Our target is a dipeptidylpeptidase IV N-terminal domain-containing protein from an Acidobacteriota bacterium.

Target sequence: MRPWSLPLDGEELRTRRRRRPRLLQHRIAFNRIGPIRTGLFIADADGRNEKSVLPAESLDYNASFSSDGRWIIFTSERAGSADIYWVHPDGSGLERLTSDPAYEDQAALSPDGSTLAFVSTRGSGMADIWLLDLATRGYRNLTNHPSNFRPSWSVPLGVD

Starting minibinder: MERAKVSAFERDGELRVRIELEDGTVVNPPADSQVAVLDEEGRRYQIEARSIFGNVRVPVRRFR

The two are predicted to dock like this:
């Protein structure tokens, strides 16, 4: 068994005055994997206090947080095609960010919140990485030459 | 790039996965779920937990 995280060195034990990170107060957002309509949920890190963010009325998947935790970005098929949405963890502010009928998925918001990176089959029909500027709503194809048809983010292997 | 420490356990009749992240934070999502995590340092993870005949597989992807 390989540990994923290493123990901190003894110097952290000696700096007890530092304000500790409060990771357990941050929530996890998740969908349960199933054959239809998965919903979007939020819970404490330990899985307790689970709440529905969005009802299980559509296929919602591949969620990620914004760096400040105010947004959950995810793919949804609620409008008939796979498109990128975001929503606050309390369920308010749901907005469709992309509306091209092409397949759009695998979104991540830049750390400063200004730019959405995502995979889309718009344009050439091949899966390219695109950027959306959230202030101007302008699109740019990042992968100018589609010699790489796979997105740069890792895709889980195995049981899919 | 190290793999997350992973084990499975049952709570209230539901199979869950214990996943320890890089900073020692532990998350306990349901065993068959796709999970977004944000830690206190702003690190973002996507985790897919799957159970198959008593085995649990948990690929993890970290965002910047």
């Amino acid at each position: 068994m390989r540990p994923w995280s290493l123990p901190l060195d003894g110097e952290e034990l000696r700096t007890r005055r530092r304000r500790r990170p409060r990771l357990l107060q941050h929530r996890i957002a998740f969908n349960r994997i199933g054959p239809i309509r998965t919903g979007l949920f939020i819970a404490d890190a330990d899985g307790r206090n689970e709440k529905s963010v969005l009802p299980a009325e559509s296929l919602d998947y591949n969620a990620s947080f914004s760096s400040d935790g105010r947004w959950i970005i995810f793919t949804s098929e609620r409008a008939g095609s796979a498109d990128i949405y975001w929503v606050h963890p309390d369920g308010s502010g749901l907005e469709r960010l992309t509306s091209d009928p092409a397949y759009e998925d695998q979104a991540a918001l830049s750390p400063d919140g200004s730019t959405l990176a995502f995979v889309s089959t718009r344009g050439s029909g091949m899966a390219d990485i695109w950027l959306l500027d959230l202030a101007t709503r302008g699109y740019r194809n990042l992968t100018n030459h589609p010699s790489n048809f796979r997105p740069s983010w890792s895709v889980p292997l195995g049981v899919d | 790039m190290e793999r997350a420490k992973v084990s499975a356990f049952e709570r209230d009749g539901e199979l869950r996965v214990r996943i320890e992240l890089e900073d020692g934070t532990v998350v306990n999502p349901p065993a068959d779920s796709q999970v977004a995590v944000l830690d206190e340092e702003g690190r973002r993870y996507q985790i897919e937990a799957r159970s198959i005949f008593g085995n649990v597989r948990v690929p993890v992807r970290r965002f910047r």

Every structure and every change in binding here is a computed prediction, unconfirmed by measurement.

## A36V

We begin with A36V. The binder's A36, in strand 4, pairs backbones with target A29 and rests against A63, S64 and F65. The binder bearing A36V is predicted to stick far worse than the starting design, our incumbent. No reliable bound arrangement emerges, probably because branched valine needs more room than this spot offers.

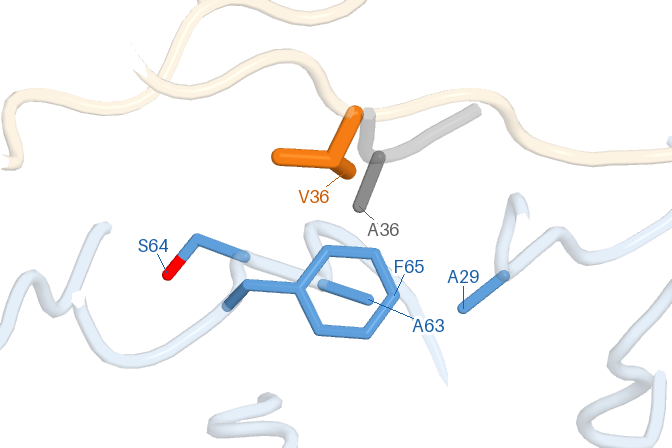
A36V laid onto the incumbent's pose near target A29, A63, S64 and F65, with the old side chain gray, the new one orange and target residues blue. The close-ups each come from a single predicted structure, whose polar contacts are dashed; the text counts only contacts that most of the models share.

## A49K

Next is A49K, in strand 5, where the alanine only grazes target I33. Were the binder to take it on, we would expect a large loss of binding. The variant finds no dependable placement. So faint a contact hardly explains that; perhaps a long, charged lysine disturbs the binder's own fold.

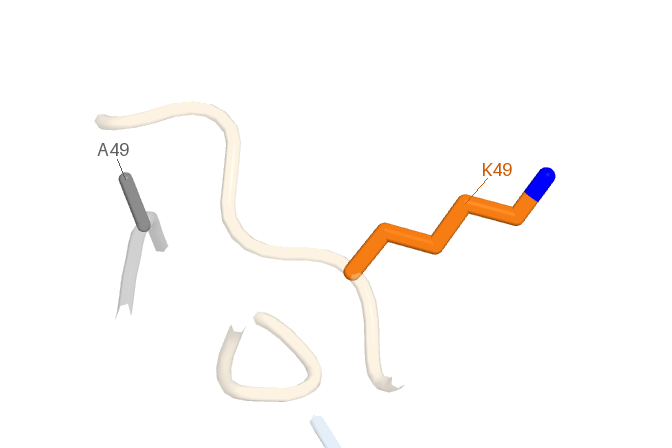
A49K laid onto the incumbent's pose, with no target residue near enough to draw.

## E2A+A36L

Now take E2A+A36L. The binder's E2 is a loop residue without lasting target contact, while A36 lies against target A63, S64 and F65. When the pair is modeled, the complex is greatly destabilized, and its geometry becomes uncertain. We cannot separate the mutations, though crowding by leucine would fit what we saw with valine.

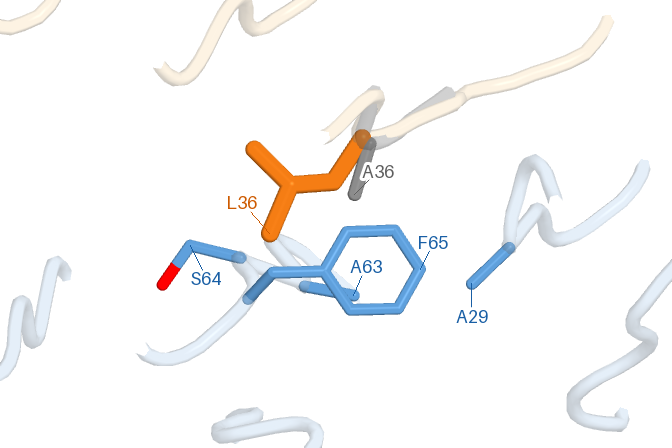
A36L laid onto the incumbent's pose beside target A29, A63, S64 and F65.

## Q34F

Q34F replaces a strand 4 glutamine that pairs backbones with target N31, hydrogen-bonds to N31 and N62, and leans on I33. Against the incumbent, the prediction is roughly equivalent. The binder shifts, keeping the backbone pairing while the ring meets target I33 and Y61, and its L38 pairs with target R27. New packing may offset the lost side-chain hydrogen bonds. We keep glutamine.

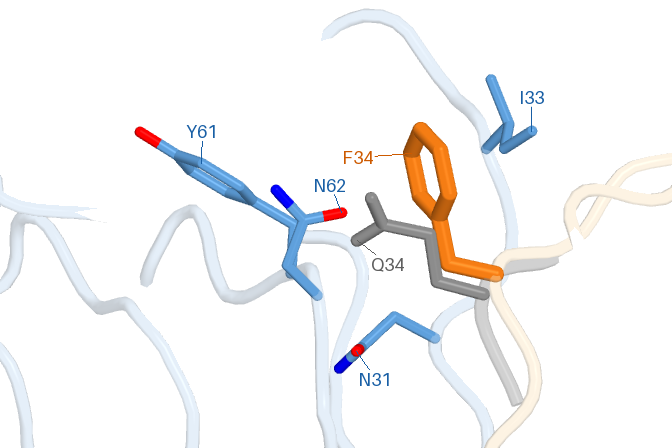
Q34F among target N31, I33, Y61 and N62, with the old binder laid onto the new pose.

## L21Q

The binder is next altered by L21Q, at a strand 2 position with no persistent target contact. Its predicted grip is greatly loosened, and no trustworthy complex forms. Interface contacts offer no explanation, but leucine may belong to the binder's hydrophobic core, where a polar amide would sit badly.

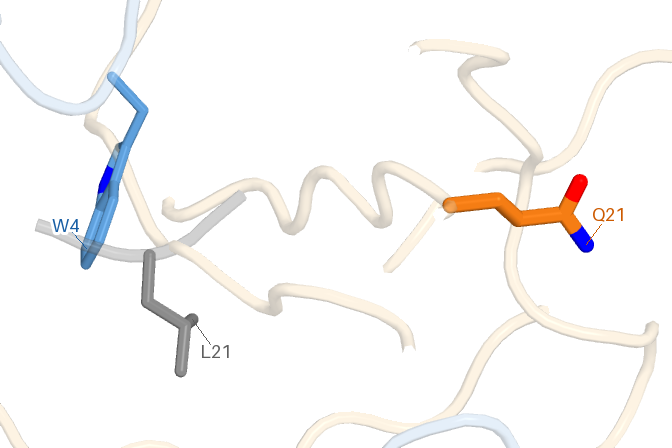
L21Q laid onto the incumbent's pose, with target W4 drawn.

## V35F

Back in strand 4, V35F changes a valine nestled against target I28 and F30. This variant is predicted to stick far worse than the incumbent, with no convincing way to dock. Both side chains are hydrophobic, so size or shape is the likely problem: the ring may hold the strands apart.

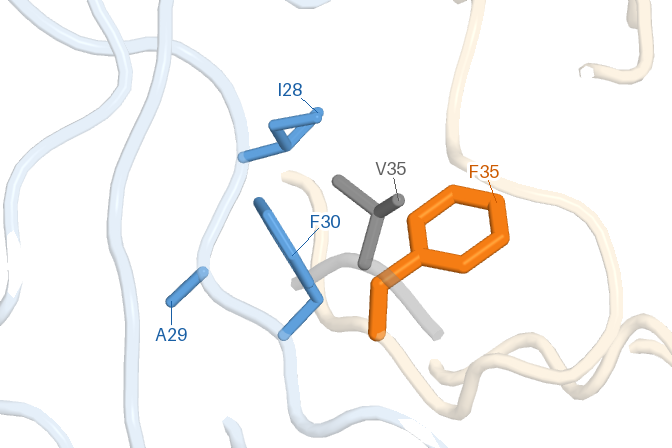
V35F beside target I28, A29 and F30.

## L38F

Further along that strand, L38F replaces a leucine lying against target F65 and S67. Were the binder to adopt it, the computed result would be a large loss of binding. Its position on the target becomes unresolved. A rigid ring probably cannot settle where the more flexible leucine fits.

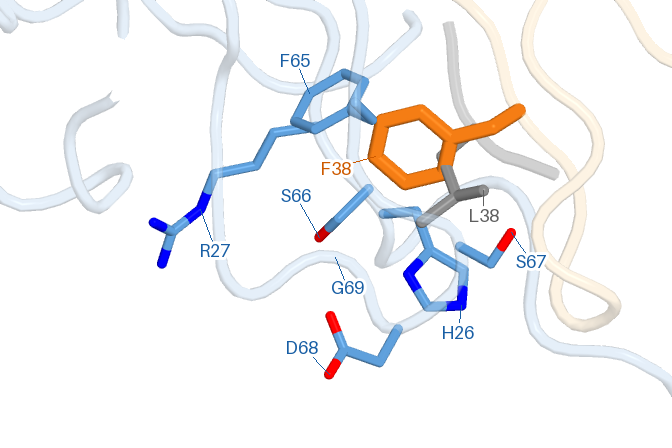
L38F laid onto the incumbent's pose near target H26, R27 and F65 through G69.

## S33A+E48D

Consider S33A+E48D. The binder's S33, in strand 4, brushes target F30 through I33, and its E48, in strand 5, rests on I33. When these are modeled, the stability of the complex is essentially unaffected. Alanine still makes only glancing contact, and the shorter aspartate lets go of I33. The binder shifts, losing backbone bonds to target N31 and I33 while gaining one to R27 and touching H26. That looks like an even trade, and the incumbent stays.

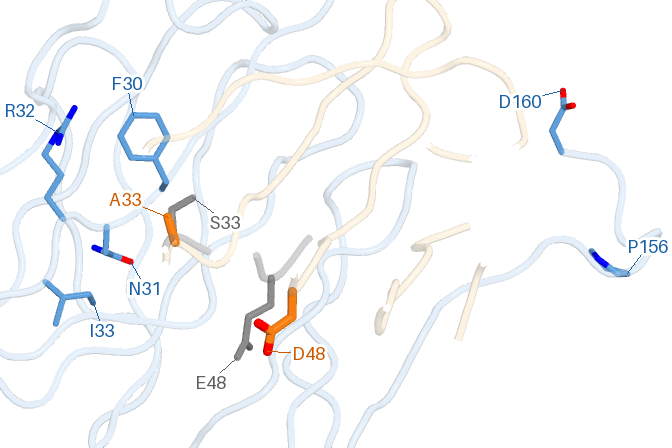
S33A+E48D with target F30, N31, R32, I33, P156 and D160.

## D39T

D39T changes a strand 4 aspartate that has no regular partner on the target. Versus the incumbent, predicted binding is far stronger. Threonine settles against target H26 and the binder shifts, so that its L38 pairs backbones with target R27 and the backbone of its E40 hydrogen-bonds to H26.

Threonine is uncharged and favors strands, so it plausibly helps extend the pairing. The R27 bond alone seems insufficient, since it also appeared in variants that brought no gain. D39T becomes our incumbent.

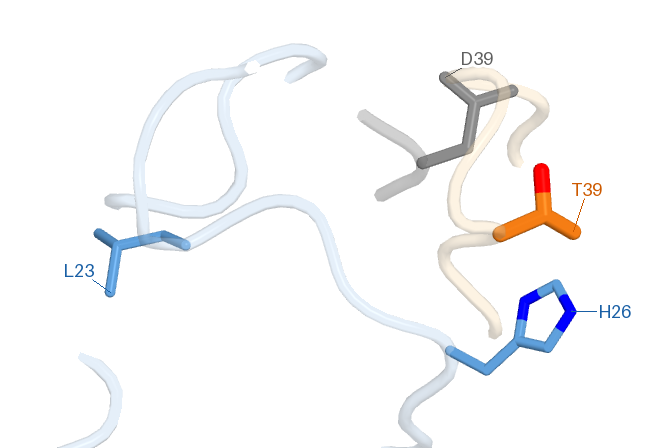
D39T beside target L23 and H26.

## E40W+R61N

We now alter the binder by E40W+R61N. Its loop residue E40 lies against target Q25 and H26, with that backbone bond to H26, while its R61, in strand 7, skims target Q106. The modeled grip is greatly loosened, leaving no credible docking. Tryptophan might crowd the target's loop, or the arginine might be missed; we cannot tell which.

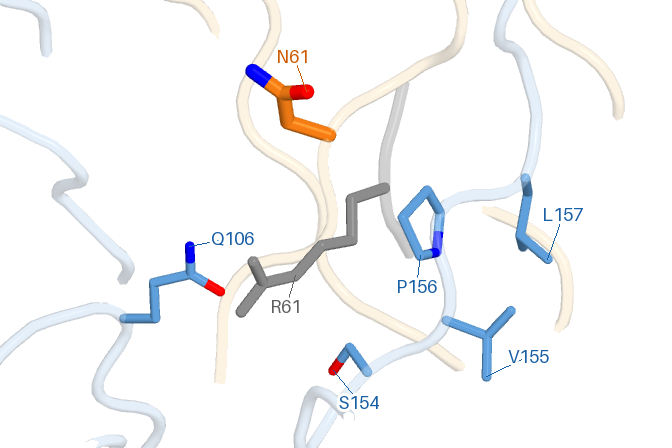
R61N laid onto the incumbent's pose near target Q106 and S154 through L157.

## E2D

E2D shortens a binder loop residue that stays clear of the target. The variant is predicted to stick about as well as the incumbent. Aspartate keeps the charge and likewise finds no partner, so the interface presumably notices little. We retain E2.

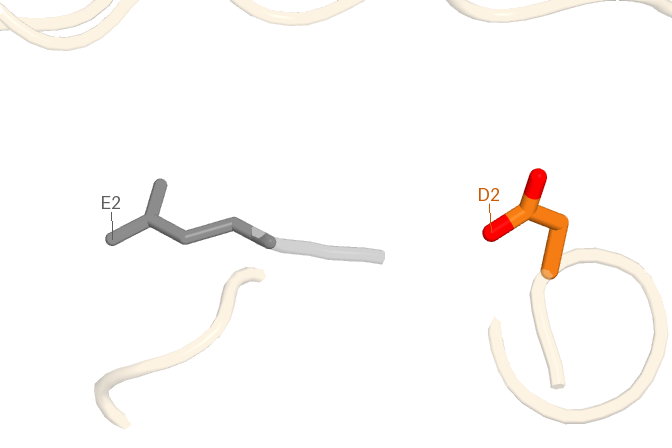
E2D with the old binder laid onto the new pose and no target residue within drawing range.

## N55R+F63L

Now we try N55R+F63L. The binder's N55, in strand 6, has no sustained target contact, and its F63, in strand 7, sat against target S64 and A108 in the starting design. Were the binder to take on both, we would expect a clear improvement in binding.

R55 stays off the target, and L63 only brushes S64. Elsewhere, the binder's Q46 gives up a hydrogen bond to target N62 and rests on S64, while its R61 bonds to the backbone of target P151, despite nearing the like-charged R150. Smaller leucine may let neighbors settle closer, but neither mutation is tested alone. Both join D39T in the incumbent.

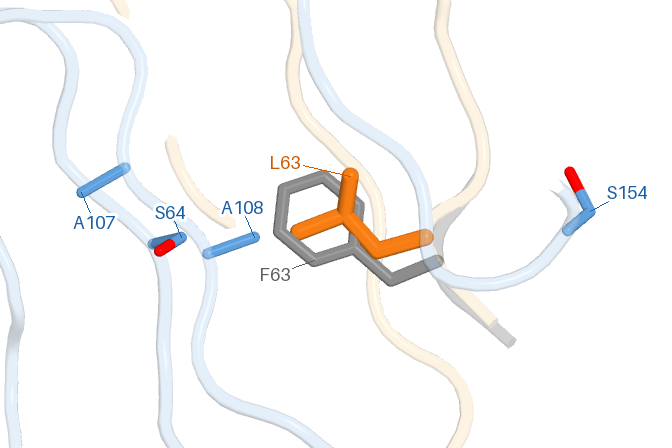
F63L near target S64, A107, A108 and S154.

## Q46E+R61L

Next comes Q46E+R61L. The binder's Q46, in strand 5, hydrogen-bonds to the backbone of target A63 and touches S64; its R61 bonds to the backbone of R150 and P151. When the pair is modeled, the complex is destabilized. Glutamate only grazes S64, leucine loses contact, and the binder's R64 leaves target W153 and S154. Neither new side chain can normally donate a hydrogen bond to a backbone carbonyl, a likely cost that we cannot divide between them.

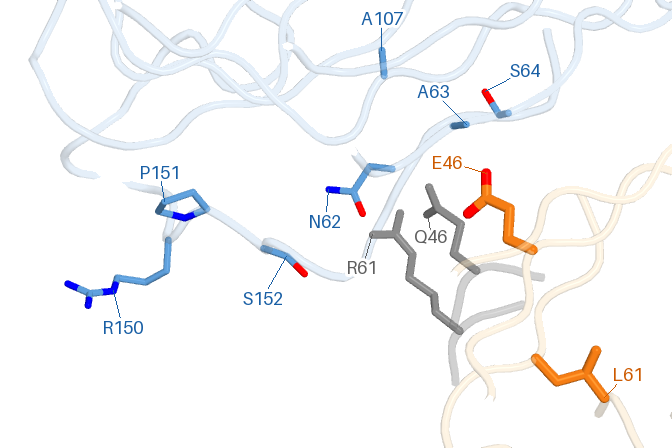
Q46E+R61L with target N62, A63, S64, A107, R150, P151 and S152.

## R44S+L63F

In R44S+L63F, we change a strand 5 arginine that hydrogen-bonds to target S67 and the backbone of F65 and L109, and restore phenylalanine where leucine skims target S64. Against the incumbent, the prediction is weaker. The ring rests on S64 again, but serine makes none of arginine's bonds, and the shifted binder loses the R61 bond to target P151. Serine is probably too short, although undoing F63L could also contribute.

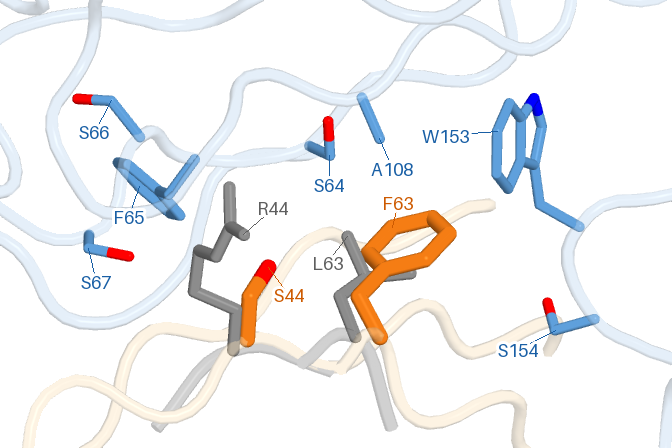
R44S+L63F with target S64 through S67, A108, W153 and S154.

## E40S

The binder is altered by E40S, where glutamate lies along target L24, Q25 and H26. Its predicted grip stays about as it was. Serine keeps the Q25 contact and the backbone bond to H26, suggesting that the main chain matters most here. The binder gains packing on target F30 and L23 but loses the R61 bond to P151. We stay with E40.

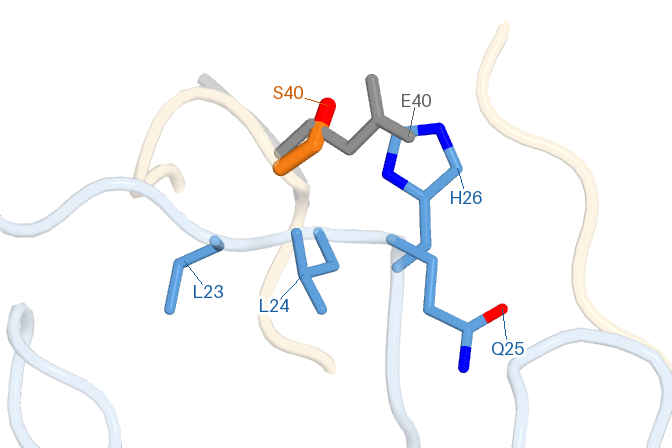
E40S beside target L23, L24, Q25 and H26.

## V37I

V37I enlarges a strand 4 valine that lightly touches target R27, I28 and F65. The binder bearing it is predicted to stick worse than the incumbent. Isoleucine makes the same faint contacts, which explain little. Farther off, the binder's R61 loses target P151 and its R64 loses W153, so the extra bulk may subtly reposition the sheet. The incumbent stands.

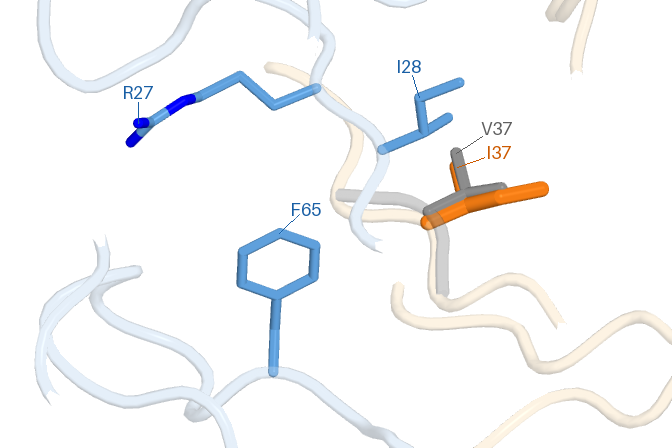
V37I beside target R27, I28 and F65.

## What the predictions favor

The best design carries D39T+N55R+F63L and is predicted to bind far better than the start, with a confidently modeled interface.

Final sequence: MERAKVSAFERDGELRVRIELEDGTVVNPPADSQVAVLTEEGRRYQIEARSIFGRVRVPVRRLR

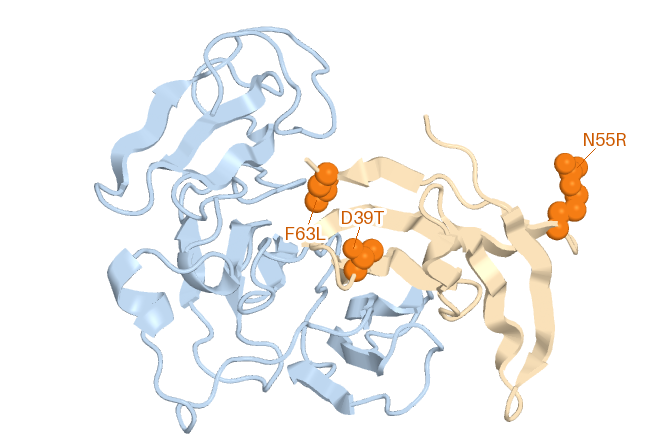
The final complex, with the target pale blue, the binder pale orange and side chains that differ from the start as orange spheres.

The predictions favor a binder that lays strand 4 along the target's strand from R27 to I33, pairing backbones through its D32, Q34, A36 and L38. That strand appears to need a close fit: compact valines at 35 and 37, alanine at 36 and leucine at 38. Threonine at 39, against target H26, gives the clearest single gain. Binder position 34 accepts glutamine or phenylalanine, and position 40 glutamate or serine.

Around that strand, the models favor long hydrogen-bond donors, the binder's R44, Q46 and R61, reaching the target's backbone, along with the R55 and L63 pair. This evidence comes from combined mutations, so it is less certain. The binder's E14 and R16 also form salt bridges with target R32 and E50, though neither was varied.

Avoid extra bulk at binder positions 35 through 38, and avoid glutamine at 21 or lysine at 49, where the binder's own fold may be at stake.